Engineer: The target is a CDI immunity protein domain-containing protein from Paenibacillus: MFENINFYPGLVKYNEYKIDSSTILHGDNDDLQEDMFFVRYPNNYALDVGWYLGTQSFLIFIVRNLNWDEPVLRKECFTYSELEANVIQLSDWLKQLNKDFL

The starting minibinder is: RLNGALSGATDRQRAAFKRALVLALENGTFEEQMARLARDVGFTDEQRAYFQSRFDSLRADQRRRAQ

Modelled complex:
Amino acid sequence: MFENINFYPGLVKYNEYKIDSSTILHGDNDDLQEDMFFVRYPNNYALDVGWYLGTQSFLIFIVRNLNWDEPVLRKECFTYSELEANVIQLSDWLKQLNKDFL
Amino acid sequence: RLNGALSGATDRQRAAFKRALVLALENGTFEEQMARLARDVGFTDEQRAYFQSRFDSLRADQRRRAQ
Repeated sequence: MFENINFYPGLVKYNEYKIDSSTILHGDNDDLQEDMFFVRYPNNYALDVGWYLGTQSFLIFIVRNLNWDEPVLRKECFTYSELEANVIQLSDWLKQLNKDFL
Repeated sequence: RLNGALSGATDRQRAAFKRALVLALENGTFEEQMARLARDVGFTDEQRAYFQSRFDSLRADQRRRAQ
């Protein structure tokens, strides 16, 4: 996912699944998981992307110190295009927060 | 089906799983993280099998990308 986005100084920890705007967004699709894409940043922020059966949507979490109980941000996206647009914006914001590590 | 395995999980269990999965992948500590999950938040045999499957899959992906 997001292979046209530069996450530096974040490090992509996993990106197992390849989905795009043509992907059928159903609970029946085994390519849709809660742990699809994850980026670690030097300031201990992380960007987390997954698909959640309970909401039938993508959730973006920004967490600090791996604390999903108190996320910095939680954003819901219903389409791949919406997801990609938000990941672009949030990756730019995370890059700015980490500019001392560039 | 794997994407439904966490449908009964609480938000706290999901948060604990996410943290454990990342730490296991970063530090090679899967068995330690599984023992911590079982102690602190508990989970069913189905949820345990799901966690194992996700870790094995993501670790295999990381190894392929490193080659």

Analyst: All structures and binding changes here are computational predictions, not experimental observations.

Engineer: What does V22->I do in the binder's helix 2?

Analyst: Predicted binding is essentially unchanged. Isoleucine keeps valine's contacts with target F38 and L66 and also reaches Y14, without evident benefit. The start remains the reference until a variant beats it.

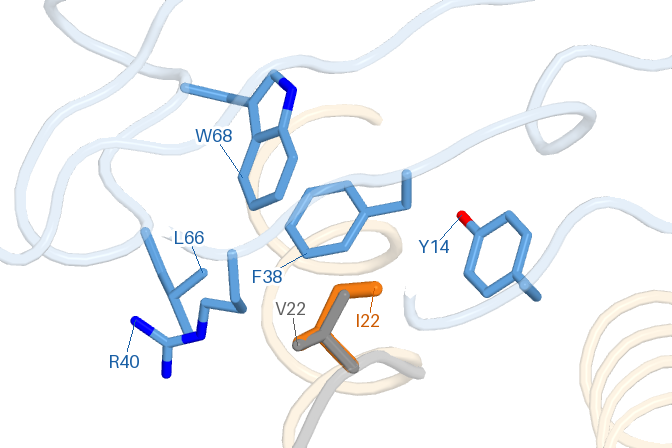
V22->I near target Y14, F38 and L66, with the old side chain gray, the new one orange and target residues blue. These views use one predicted model apiece and draw its polar contacts as dashes; the text goes by what most predictions agree on, which may be fewer bonds.

Engineer: And L2->T/L25->M?

Analyst: That is a poorer predicted binder. Position 2 still grazes the target, and methionine meets target Y14 as leucine does. Binder Q62 loses its hydrogen bond to the target K13 backbone, but neither substitution is clearly responsible.

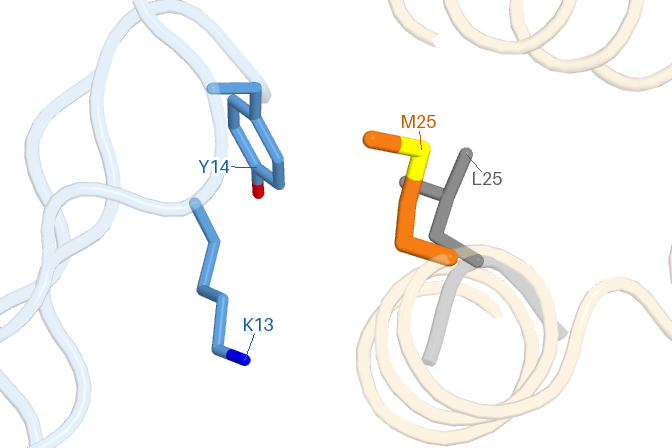
L25->M beside target K13 and Y14.

Engineer: What about K18->S/R65->Y?

Analyst: It comes out far behind in the prediction, with no reliable placement on the target. Serine is too short and uncharged to replace lysine's salt bridge to target D48, a plausible cause, though R65->Y may contribute.

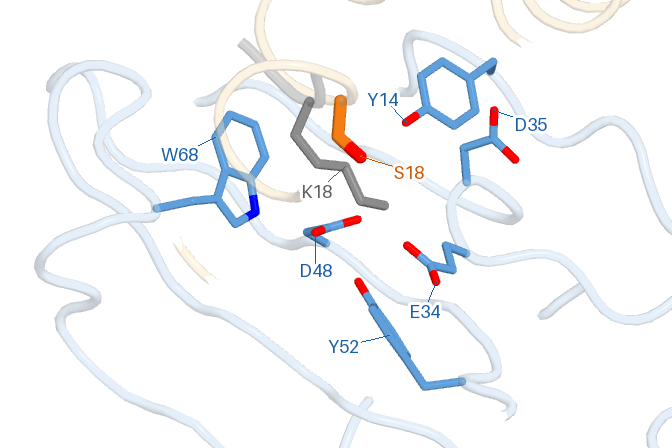
K18->S, laid onto the reference pose, near target E34, D48 and W68.

Engineer: How does D61->Q fare in helix 4?

Analyst: It is predicted to bind more tightly and becomes the reference. Aspartate lies against target E16, whereas glutamine rests on Y14 and N15 and hydrogen-bonds to the N15 backbone. Removing a negative charge beside a glutamate probably helps.

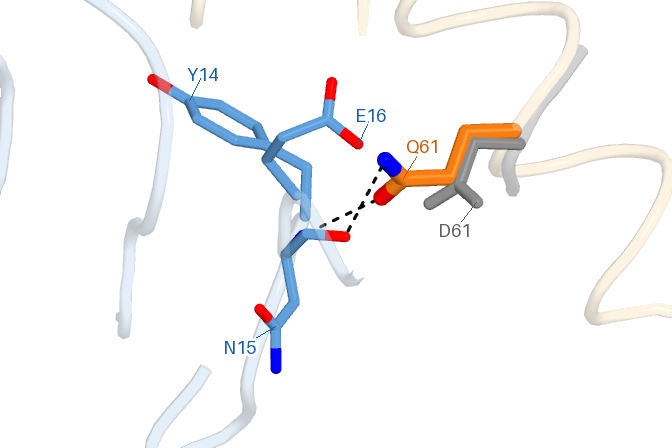
D61->Q with target Y14, N15 and E16.

Engineer: From there, N3->F/L21->K?

Analyst: The pair is predicted to destabilize the complex. Phenylalanine contacts target Y52 but gives up asparagine's hydrogen bonds to the loop backbone at G27, N29 and L32. That loss may outweigh lysine's new salt bridge to target D35.

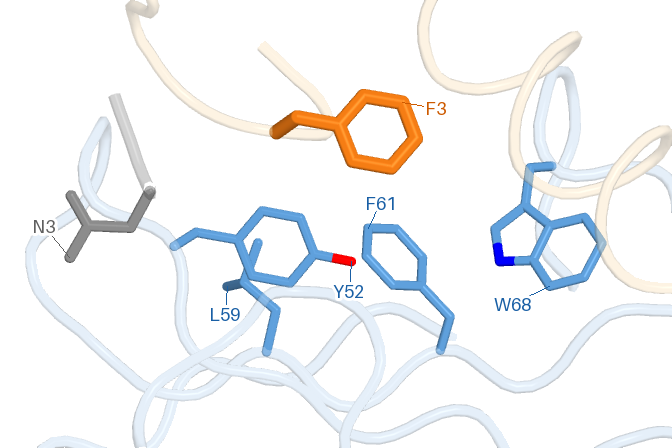
N3->F near target Y52, with the old binder laid onto the new pose.

Engineer: What comes of F55->Y/R65->L?

Analyst: This is a better predicted binder and the new reference. The contacts do not explain why: neither new side chain touches the target steadily at this step, and of the old pair only arginine brushes it.

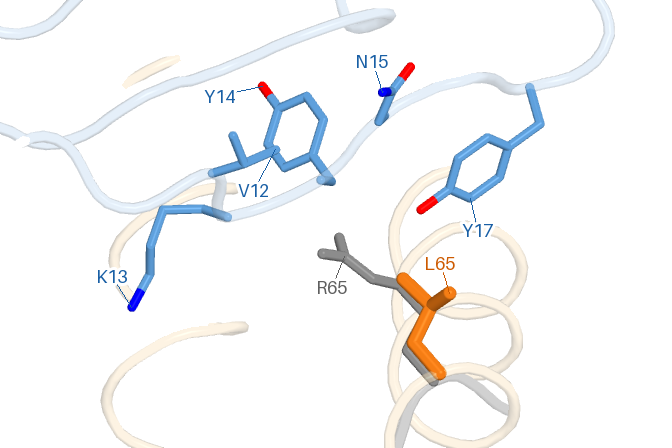
R65->L near target K13, Y14, N15 and Y17.

Engineer: And A15->I?

Analyst: It is predicted to bind much more weakly. Alanine fits against target W68 and D69, while isoleucine keeps only W68, and binder R1 loses its hold on target G27 and D28. The branched side chain may shift the binder.

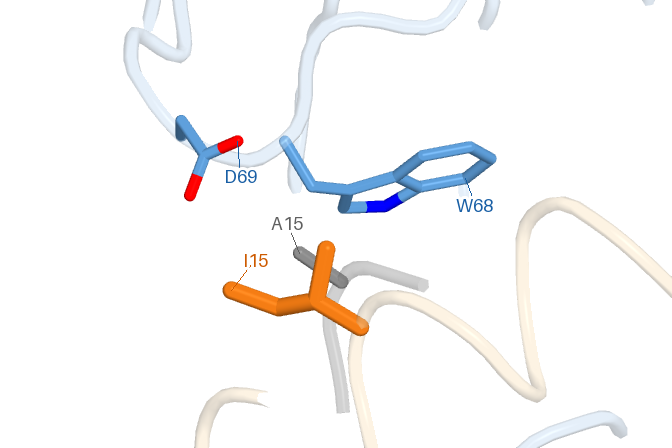
A15->I beside target W68 and D69.

Engineer: What about L2->F in helix 1?

Analyst: It comes out behind in the prediction. Position 2 loses its backbone hydrogen bond to target D30, and the ring only skims D30 and Q33, apparently offering little in return.

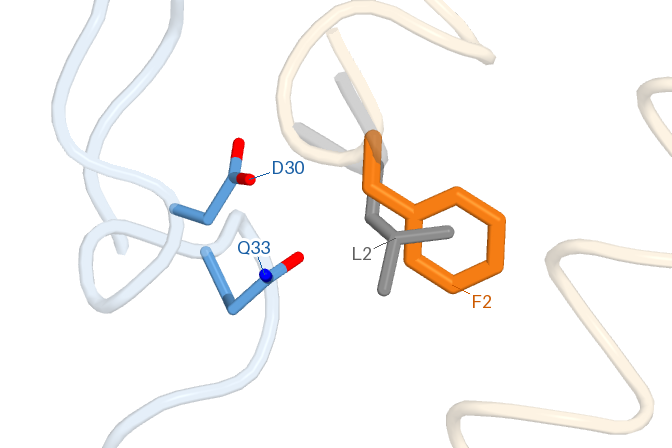
L2->F beside target D30 and Q33.

Engineer: How about N3->D/F17->T?

Analyst: That is a far poorer predicted binder. Aspartate lacks asparagine's hydrogen-bond donor and loses the bonds to the target loop, whose acidic residues may also repel it. Position 17 loses only a faint contact with target D35, though it could matter to the fold.

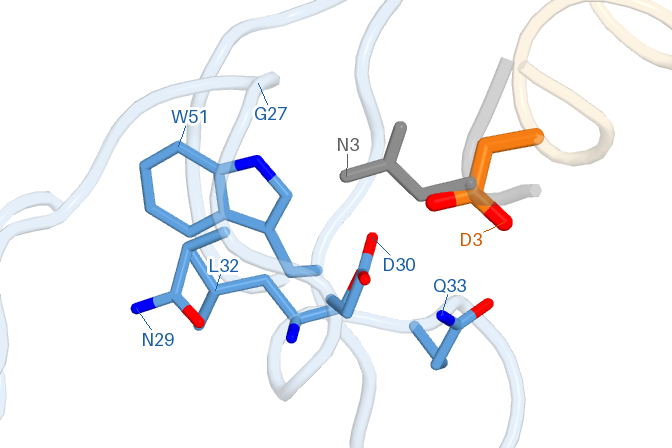
N3->D near target G27, N29, D30 and L32.

Engineer: And N3->D/Y50->M?

Analyst: This also falls far behind in the prediction. The same loop bonds vanish, along with tyrosine's hydrogen bond to target Q33. Aspartate is the shared suspect, though neither step isolates it.

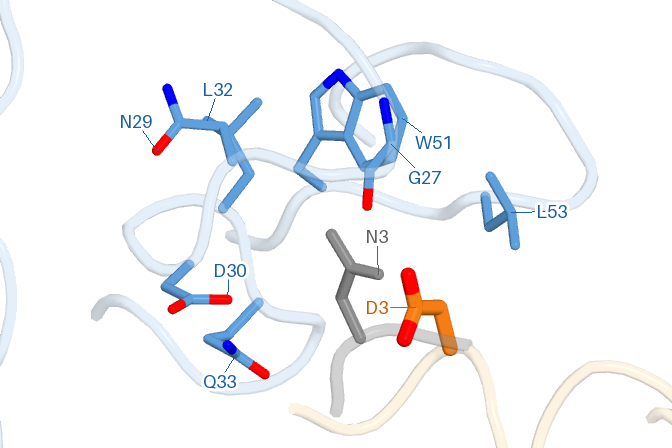
N3->D near target N29, L32 and L53.

Engineer: What does R19->F/Q61->V do?

Analyst: It comes out about level in the prediction, so the reference stays. Hydrogen bonds to the target backbone at N65 and N15 give way to phenylalanine against L66 and valine against Y14 and N15. This suggests that losing the acid at binder position 61 matters more than glutamine's bond.

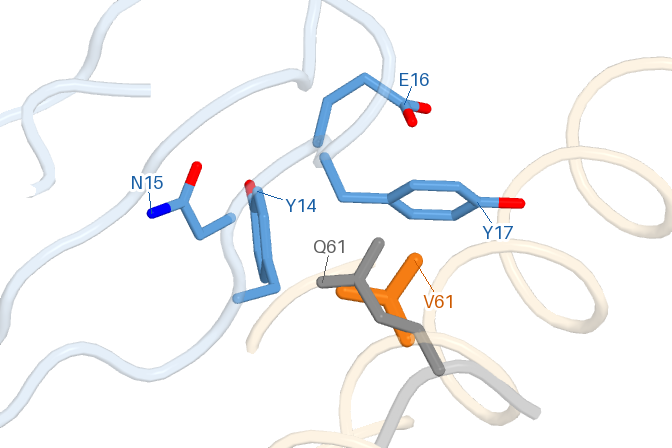
Q61->V with target Y14, N15 and E16.

Engineer: And K18->R/L21->M?

Analyst: They are predicted to destabilize the complex greatly. Arginine forms salt bridges with target E34 and D48 but loses lysine's bond to the E34 backbone, while methionine scarcely reaches D35. Preserving charge and hydrophobicity seems insufficient without the fit.

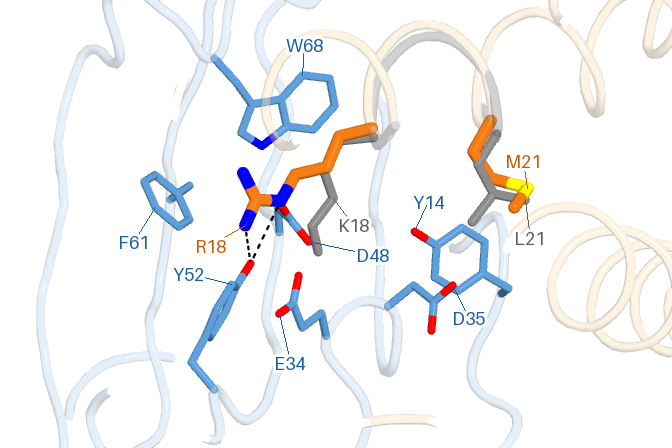
K18->R/L21->M among target E34, D35, D48 and W68.

Engineer: What about A15->K/E26->F?

Analyst: That variant is predicted to bind far more weakly. Lysine keeps alanine's partners, but phenylalanine trades the salt bridge to target R40 for contact with K13, F38 and R40. The lost charge pair or added bulk at binder position 15 could be responsible.

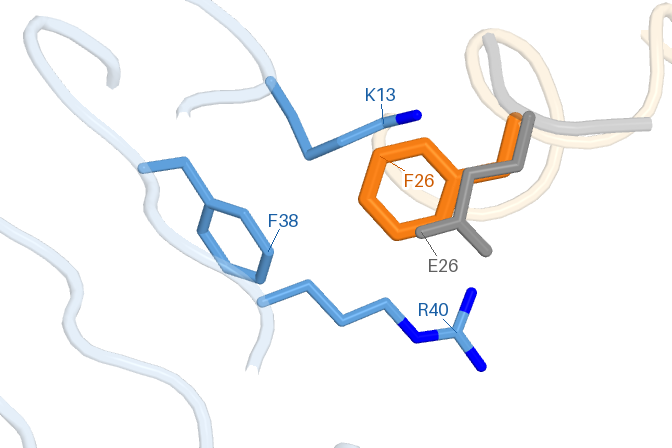
E26->F with target K13, F38 and R40.

Engineer: How does L58->G fare?

Analyst: It is a much poorer predicted binder. Leucine nestles against target Y14 and D35, and glycine loses both contacts. It probably leaves a gap and may also loosen helix 4.

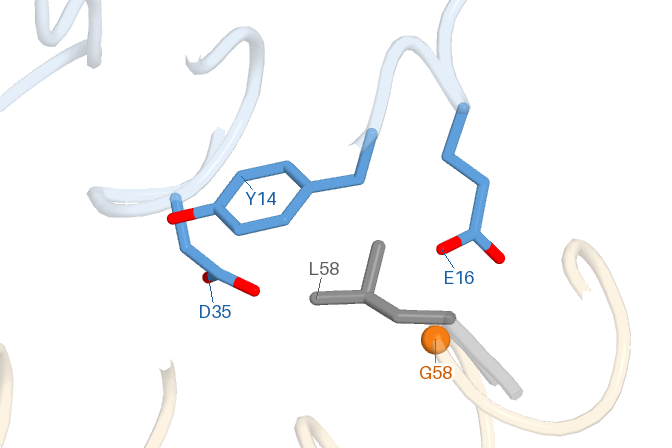
L58->G near target Y14, E16 and D35.

Engineer: And N3->L/L25->I?

Analyst: The pair comes out behind in the prediction. Leucine at position 3 exchanges the loop hydrogen bonds for contact with target W51 and L53, while isoleucine loses steady contact with Y14. Either loss could matter.

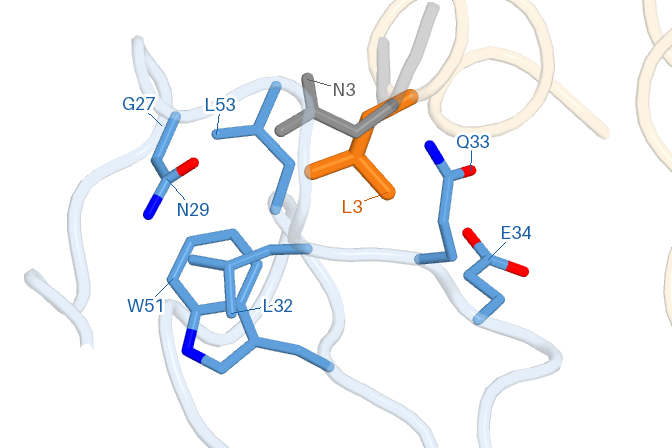
N3->L near target L32, W51 and L53.

Engineer: What comes of R12->K/L21->F?

Analyst: It is predicted to bind more weakly. Position 12 stays peripheral and phenylalanine still meets target D35, but binder K18 sits less snugly against target E34 and D48. The larger ring may disturb that neighboring fit.

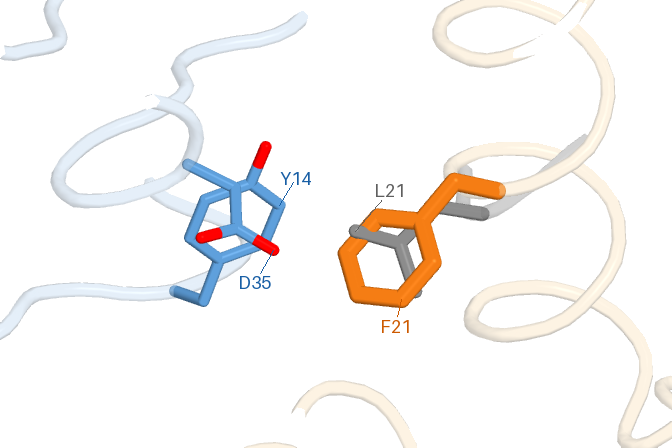
L21->F beside target Y14 and D35.

Engineer: How about N3->Q/K18->R?

Analyst: It lands far behind in the prediction. Glutamine keeps the backbone bond to target L32 but swaps G27 and N29 for W51 and L53. Arginine loses the target D48 salt bridge and E34 backbone bond. Both substitutions conserve chemistry, so altered reach is a likely problem.

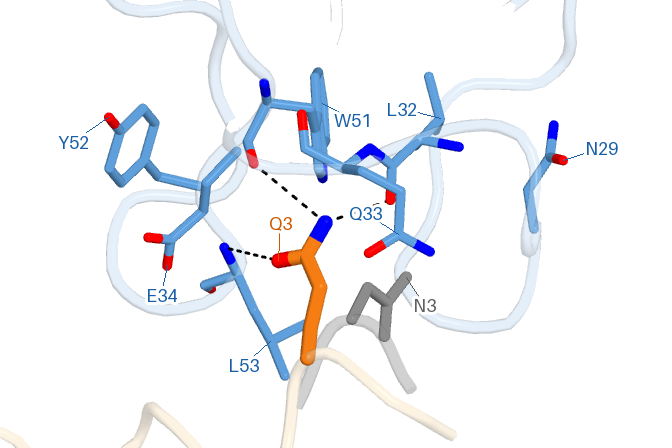
N3->Q near target L32, W51 and L53.

Engineer: And R12->M/R54->M?

Analyst: They are predicted to destabilize the complex severely. Position 12 still only grazes target D69. Methionine at position 54 touches target Y17 and D35 but cannot keep the D35 salt bridge, which seems the likelier cost.

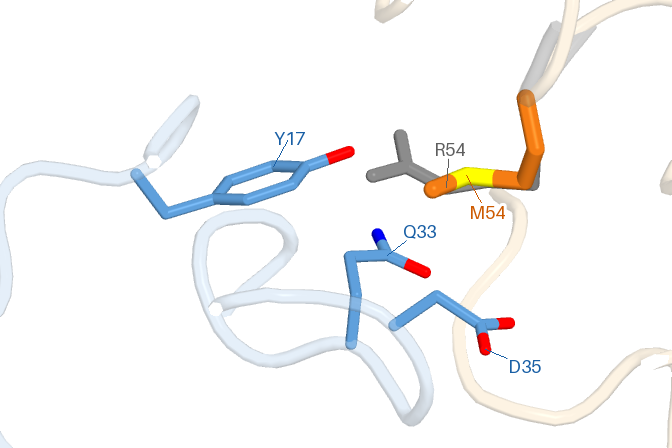
R54->M with target Y17, Q33 and D35.

Engineer: What does N3->R/V41->Y do?

Analyst: It is predicted to bind more tightly and becomes the reference. Arginine retains the backbone bonds to target G27, N29 and L32, adding a salt bridge to D30 and contact with L53. Binder R1 also pairs with target D30. Position 41 has no steady target contact before or after, so arginine is the likelier contributor, though it is not isolated.

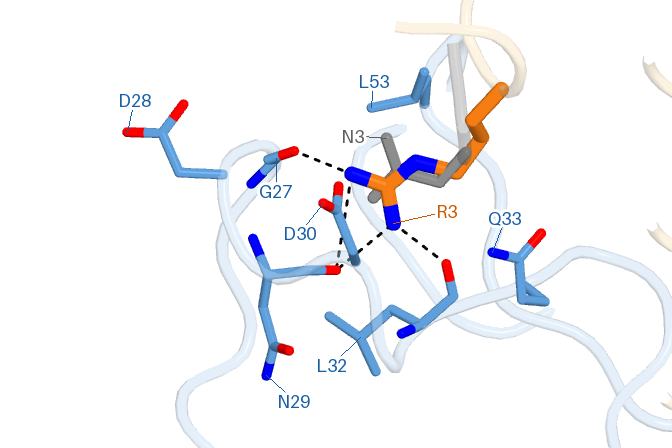
N3->R with target G27, N29, D30, L32 and L53.

Engineer: Which design is best overall?

Analyst: The one carrying N3->R/V41->Y/F55->Y/D61->Q/R65->L, a far better predicted binder than the start: RLRGALSGATDRQRAAFKRALVLALENGTFEEQMARLARDYGFTDEQRAYFQSRYDSLRAQQRRLAQ

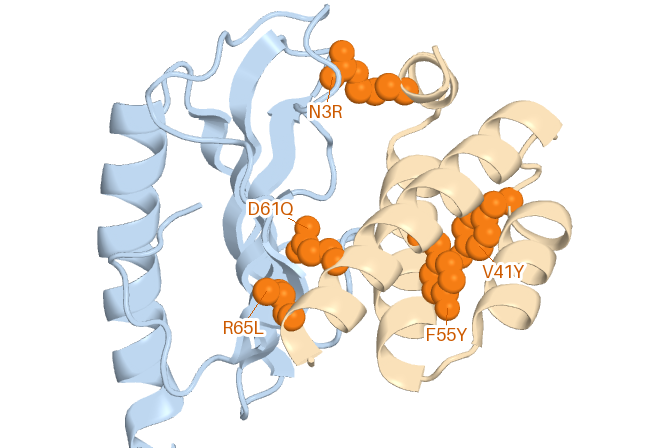
The final complex, with the target pale blue, the binder pale orange and side chains that differ from the start as orange spheres.

Engineer: What does this target want from a binder?

Analyst: The predictions favor well-placed positive charges facing its acids: binder R3 at target D30, K18 at target D48 and R54 at target D35. Binder E26 supplies the opposite charge for target R40. They also favor a small alanine at position 15 against target W68, leucines at 21, 25 and 58 over target Y14 and D35, and a neutral residue at 61.

Single substitutions argue against phenylalanine at binder position 2, isoleucine at 15, glycine at 58 and aspartate at 61. Paired ones argue, less certainly, against replacing binder K18, E26 or R54, and against any side chain at position 3 that abandons the target loop's backbone.